Side-chain replacements in an antibody Fv against a Pirellulaceae protein

The target was a carboxypeptidase regulatory-like domain-containing protein from Pirellulaceae: MNTTKPYGYLWLGIVLLGLAPMLGCDKSVATHPVSGKVVLANGSPANGGIVKFRTTSEEGEMVKASGKIQSDGSFQLSTFEDGDGALEGDHEVILFSPASGDGNVSVAPNFASKYRNYETSGLKFAIAPGENDIVIQLEAR

The starting Fv, numbered sequentially along each chain, was: VH: QVQLQQWGAGLLKPSETLSLTCAVYGGPLNYEAYSWIRQPPGKGLEWIGEIDVFGDPEYNPSLKSRVTMSVDTSKNQFSLKVSSVTAADTAVYFCARFHFRGRDPDVWGKGTTVTVSS VL: QSVLTQPPSASGTPGQRVSISCSGSSSNIGINNVWWYQQLPGTAPKLLIFRSDKTPSGVPDRFSGSKSGTSASLAISGLRSEDEADYYCAAYDRSTDLYVFGTGTKVTVL

All structures were predicted, and every effect came from comparing modelled interfaces rather than from measurement.

The first candidate replaced Y with F at VH position 31 and D with K at VL position 97, and was computed to be neutral. In CDR-H1, VH Y31 had rested against target E81, while phenylalanine also reached S78 and D82. In CDR-L3, the charge reversal traded a salt bridge with target R54 for one with E119, previously a like-charged neighbor. The Fv shifted with no net benefit, so the starting sequence remained the working design.

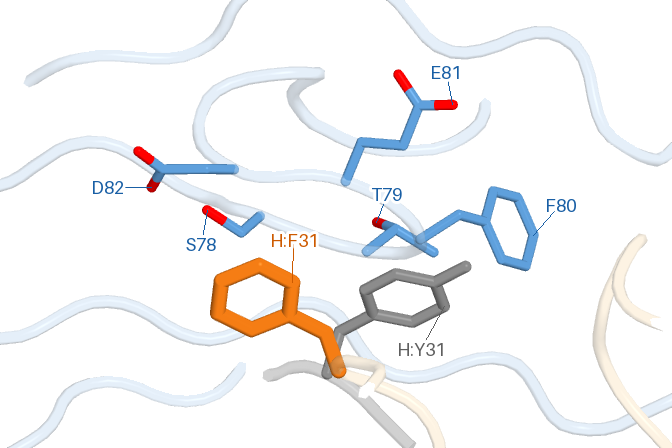
Y to F at VH position 31, with the old side chain gray, the new one orange and target residues S78 to D82 blue. Throughout, dashed lines are the polar contacts of just the one model drawn; the discussion ignores those that don't recur across predictions.

Changing P to Y at VH position 57 and R to H at VL position 51 made no appreciable computed difference. Either residue at VH 57, in CDR-H2, only grazed target R116. In CDR-L2, histidine stayed against target E61 but lost arginine's salt bridges to D26 and E61, suggesting that the repositioned Fv could manage without them.

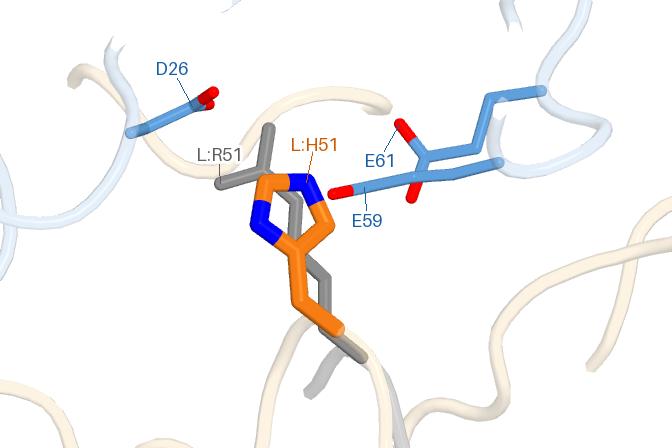
R to H at VL position 51, beside target D26, E59 and E61.

A candidate with R to Q at VL position 51 and R to Y at VL position 94 was also computed to be neutral. Glutamine gave up the same salt bridges as histidine. In CDR-L3, VL R94 had scarcely reached target T56, whereas tyrosine lay against target R54 and made a backbone hydrogen bond to it. Gains and losses may have balanced as the Fv moved.

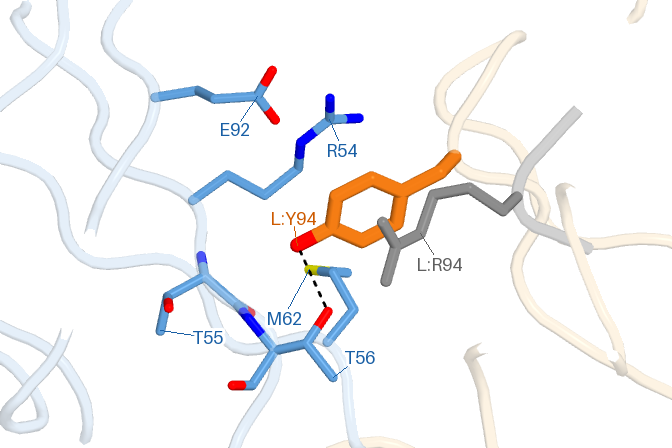
R to Y at VL position 94, near target R54, T56, M62 and E92.

Two CDR-H2 replacements, D to W at VH position 52 and F to W at VH position 54, left the prediction essentially unchanged. VH W52 exchanged a salt bridge with target K52 for packing against K52 and K64, whose long hydrocarbon stems can accommodate a ring. VH W54 kept target I50 and S66 and met G67 in place of K68. With some movement of the Fv, the added bulk was tolerated.

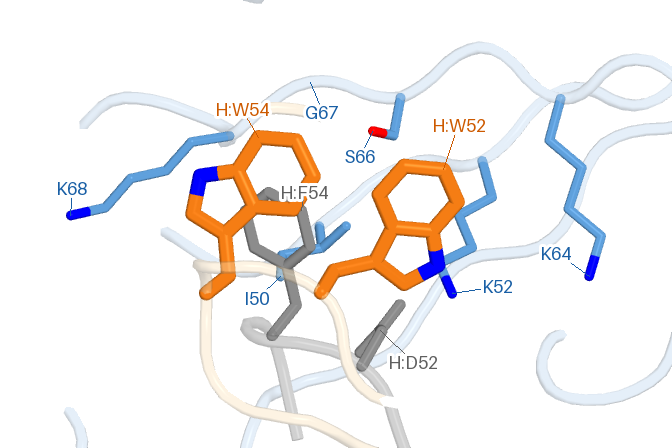
D to W at VH position 52 and F to W at VH position 54, with target I50, K52, K64 and S66.

Next came D to K at VH position 56 and R to K at VL position 94, a pair computed to be neutral. In CDR-H2, VH D56 had formed salt bridges with target K52 and R116; lysine lost both and lay against I94 and F96. VL K94 gained a salt bridge to target E92 and contacts with R54 in the shifted complex, possibly compensating.

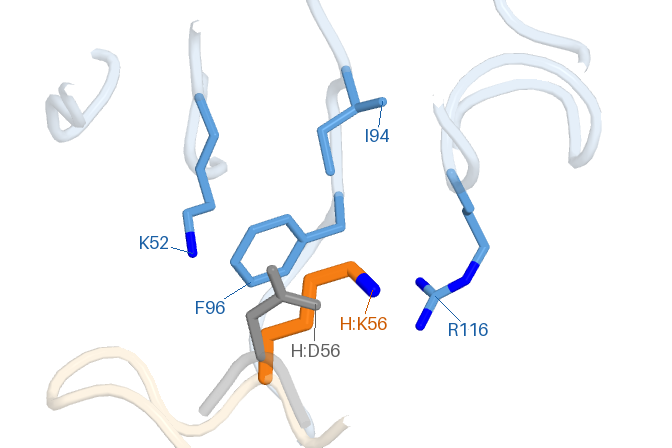
D to K at VH position 56, among target K52, I94, F96 and R116.

Replacing N with F at VL position 32 and S with N at VL position 95 was computed to be favorable. In CDR-L1, VL N32 had merely brushed target G60, but phenylalanine settled against T56, E61 and M62. Methionine and the methyl group of threonine offer nonpolar surface that suits a ring. VL N95, in CDR-L3, gained only a glancing contact with target E119, making VL F32 the likelier contributor, though neither replacement was tested alone. Despite losing the salt bridge from VH E58 to target K64, this candidate became the working design.

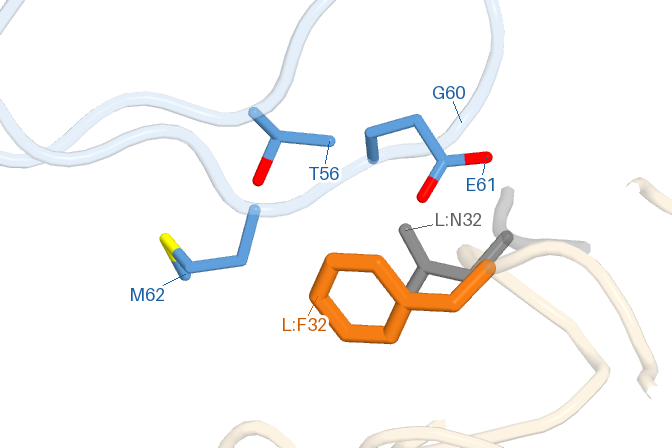
N to F at VL position 32, beside target T56, G60, E61 and M62.

In CDR-H3, G to R at VH position 102 and D to P at VH position 104 had a neutral computed effect. Neither original residue had a lasting contact with the target. Arginine only skimmed target V29 and F80, and proline stayed out of contact, so neither was kept.

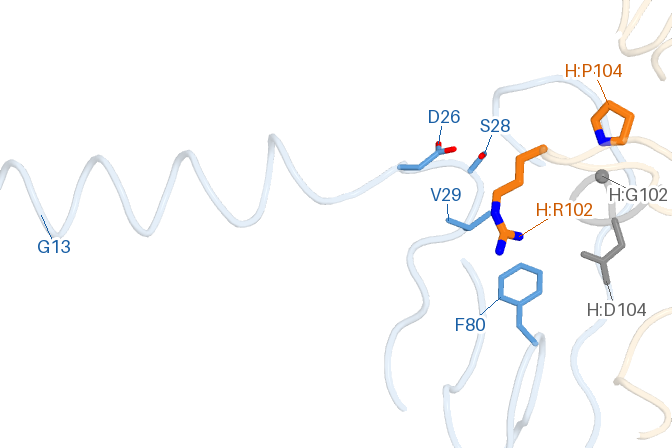
G to R at VH position 102 and D to P at VH position 104, with target S28, V29 and F80.

With F to L at VL position 32 and N to R at VL position 95, the candidate was computed to be level with the working design. Leucine covered target T56, E61 and M62 just as phenylalanine had, while arginine remained at the fringe of E119. Hydrophobic bulk, with or without a ring, therefore seemed sufficient at VL 32. The working design kept its phenylalanine.

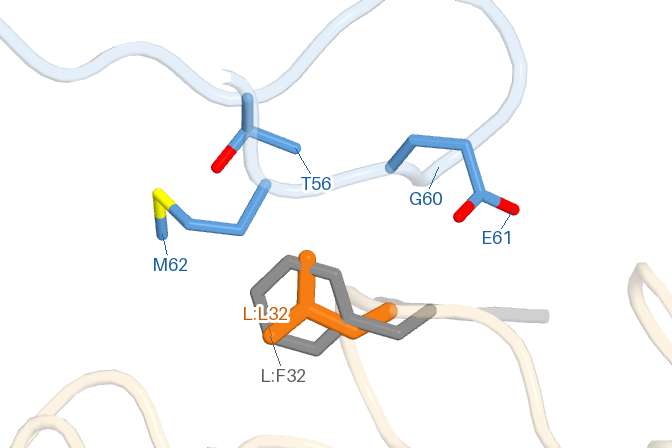
F to L at VL position 32, beside target T56, G60, E61 and M62.

The combination of D to T at VH position 106 and R to Y at VL position 94 was computed to be neither favorable nor unfavorable. VH 106, in CDR-H3, had no persistent target partner in either form. In this working design, VL R94 paired with target E92 but sat near the positive R54. Tyrosine removed that repulsion, packed against R54 and M62, and replaced the salt bridge with a hydrogen bond to E92, apparently an even exchange.

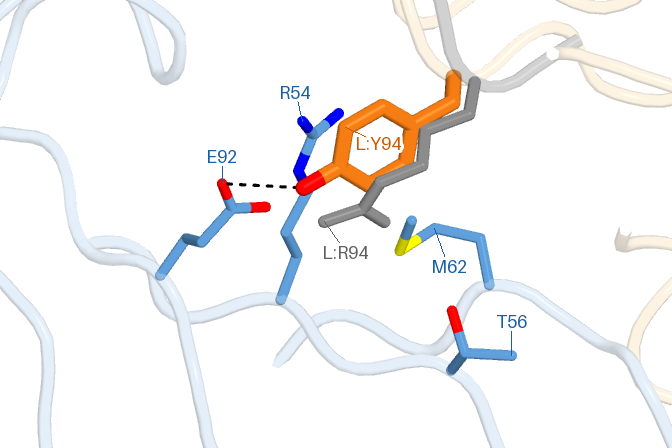
R to Y at VL position 94, among target R54, T56, M62 and E92.

Replacing P with E at VH position 28 and D with V at VH position 52 was computed to be unfavorable. VH 28, in CDR-H1, engaged the target neither before nor after. Valine lost the salt bridge to target K52 and, unlike the earlier tryptophan, supplied no packing in return. The Fv shifted, and VH F54 came away from target I50 and S66. A loosened CDR-H2 was the probable cause.

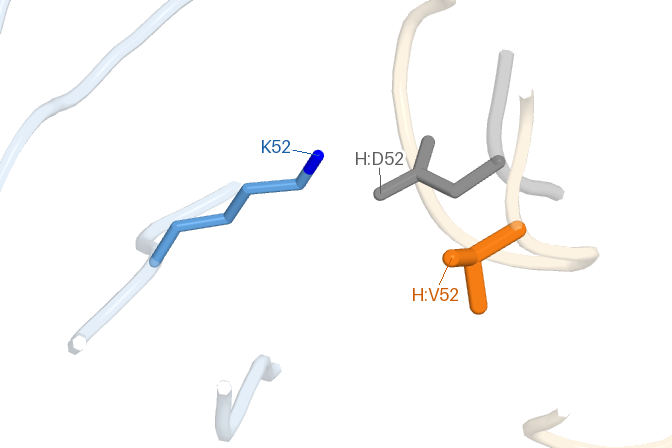
D to V at VH position 52, with target K52.

For E to K at VH position 50 with N to Y at VL position 33, the computed effect was strongly unfavorable. In CDR-H2, VH E50 had lightly touched target K64, and lysine put a like charge beside it. In CDR-L1, VL N33 had hydrogen-bonded to target E59, G60 and E61; tyrosine packed against E59 and E61 but kept only the bond to the E59 backbone. As the Fv moved, VL F32 lost target T56 and VL R94 lost its salt bridge to target E92. Both repulsion and bulk may have contributed.

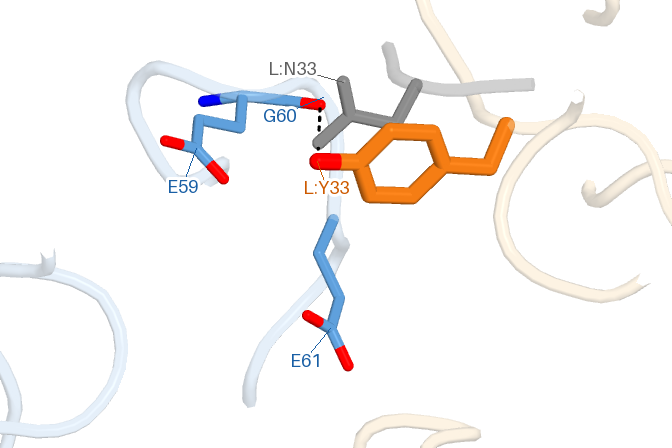
N to Y at VL position 33, along target E59, G60 and E61.

A candidate carrying N to K at VL position 33 and K to F at VL position 54 was computed to be unfavorable. VL 54, in CDR-L2, made no stable contact either way. VL K33 lay along target E59 and G60 and retained the backbone bond to G60, but lost the hydrogen bonds to E59 and E61. It formed no salt bridge with either glutamate, suggesting that fit mattered more here than opposite charge.

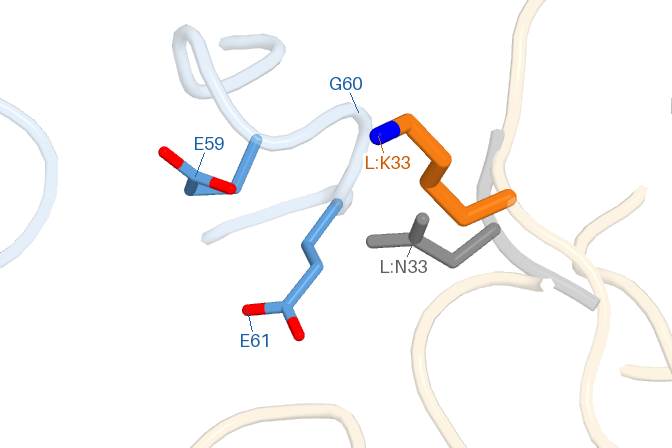
N to K at VL position 33, along target E59, G60 and E61.

Pairing D to Y at VH position 52 with N to Y at VL position 33 also gave an unfavorable prediction. VH Y52 lay against target K64 with no hold on K52, and in the shifted complex VH D56 lost its salt bridge to target R116, although VH E50 gained one to target K64. VL Y33 spread over target E59 to E61 but again lacked the hydrogen bond to E61. Either replacement could have been responsible.

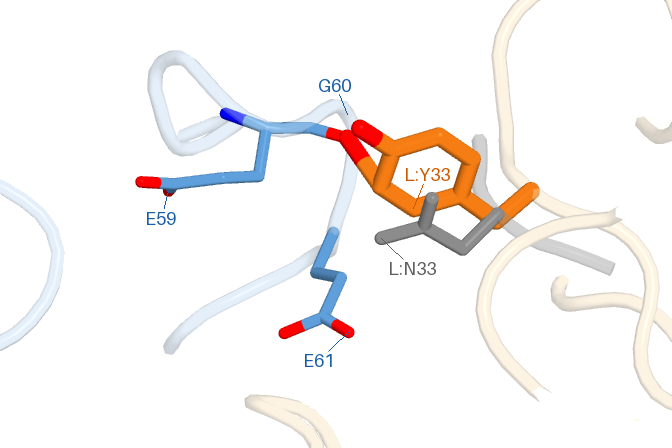
N to Y at VL position 33, beside target E59, G60 and E61.

Changing D to K at VH position 56 and R to I at VH position 103 was computed to be neutral. Lysine stayed against target K52 and F96 without the salt bridges to K52 and R116, and isoleucine, in CDR-H3, lost arginine's contact with target F80. The Fv shifted and gained a little packing elsewhere, but the contacts did not clearly explain this tolerance.

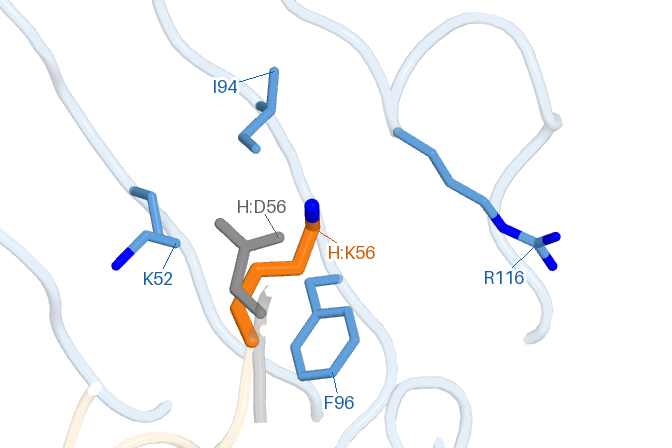
D to K at VH position 56, near target K52, I94, F96 and R116.

Together, F to Y at VH position 54 and N to S at VL position 33 were computed to be favorable. Tyrosine preserved the packing against target I50, S66 and K68 and extended it to F96. Serine gave up hydrogen bonds to target E59 and E61, but kept the backbone pairing with G60 and added a hydrogen bond to that backbone. A small polar side chain plausibly suited the close approach that glycine allows. Elsewhere, VH E50 formed a salt bridge with target K64, and VL R51 hydrogen-bonded to target S28. The two effects could not be separated, and both replacements entered the working design.

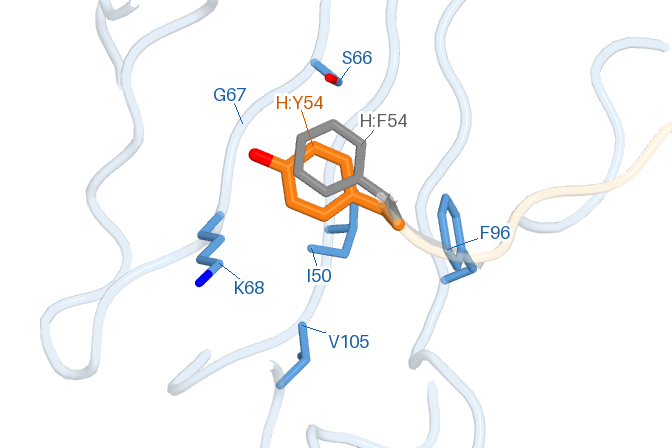
F to Y at VH position 54, among target I50, S66, K68 and F96.

Replacing Y with M at VH position 54 and F with N at VL position 32 was computed to be unfavorable. Methionine held target I50, S66 and K68 and added G67, but no longer reached F96. Asparagine reduced the packing against target T56 and M62 to faint contact, in keeping with a preference for hydrophobic bulk there. The Fv also moved, parting VH E50 from target K64 and VH R101 from target V63. Both aromatic residues were retained.

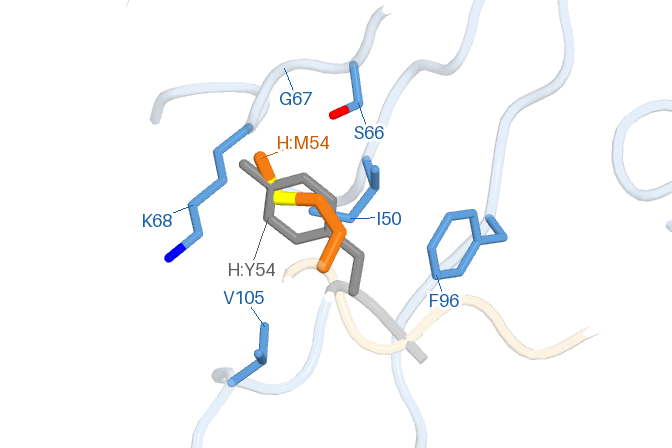
Y to M at VH position 54, among target I50, S66, G67, K68 and F96.

A candidate with V to Q at VH position 53 and G to R at VH position 102 was computed to be neutral. Neither position, in CDR-H2 and CDR-H3 respectively, held a consistent contact before or after. A shift brought VH Y31 against target T79 and F80 while VH R103 left F80, and the working design stood.

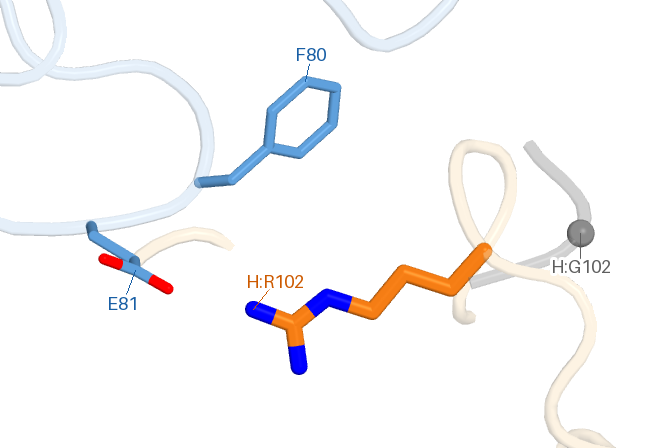
G to R at VH position 102, with target F80 and E81.

The best design overall, computed to be favorable relative to the start, carried VH Y54 and VL F32, S33 and N95: VH: QVQLQQWGAGLLKPSETLSLTCAVYGGPLNYEAYSWIRQPPGKGLEWIGEIDVYGDPEYNPSLKSRVTMSVDTSKNQFSLKVSSVTAADTAVYFCARFHFRGRDPDVWGKGTTVTVSS VL: QSVLTQPPSASGTPGQRVSISCSGSSSNIGIFSVWWYQQLPGTAPKLLIFRSDKTPSGVPDRFSGSKSGTSASLAISGLRSEDEADYYCAAYDRNTDLYVFGTGTKVTVL

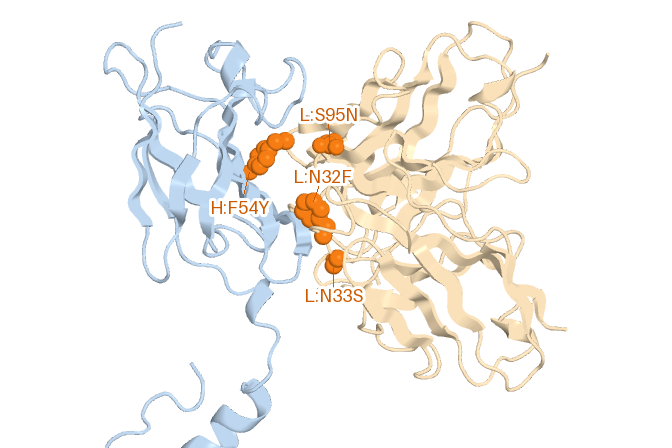
The final complex, with the target pale blue, the Fv pale orange and the side chains that differ from the start as orange spheres.

On the VL side, the predictions favored a hydrophobic residue at position 32, phenylalanine or leucine, against target T56 and M62, and a small hydrogen-bonding residue at position 33, serine or asparagine, against the target backbone at G60. On the VH side, they favored an aromatic residue at position 54 over target I50 and S66, with tyrosine also reaching F96. They also appeared to favor an acid at VH 50 near target K64, and a residue at VH 52 that engaged target K52, whether by aspartate's charge or tryptophan's packing.

Around this core, VH Y31, R101 and R103 covered the target surface near F80 and E81, while VL W35 and Y92 lay against target E61 and M62. VH D56 and VL R51, R94 and D97 supplied salt bridges that could be traded away with little predicted effect. The replacements to avoid, each seen only in paired changes, were lysine at VH 50, valine or tyrosine at VH 52, methionine at VH 54, asparagine at VL 32, and tyrosine or lysine at VL 33.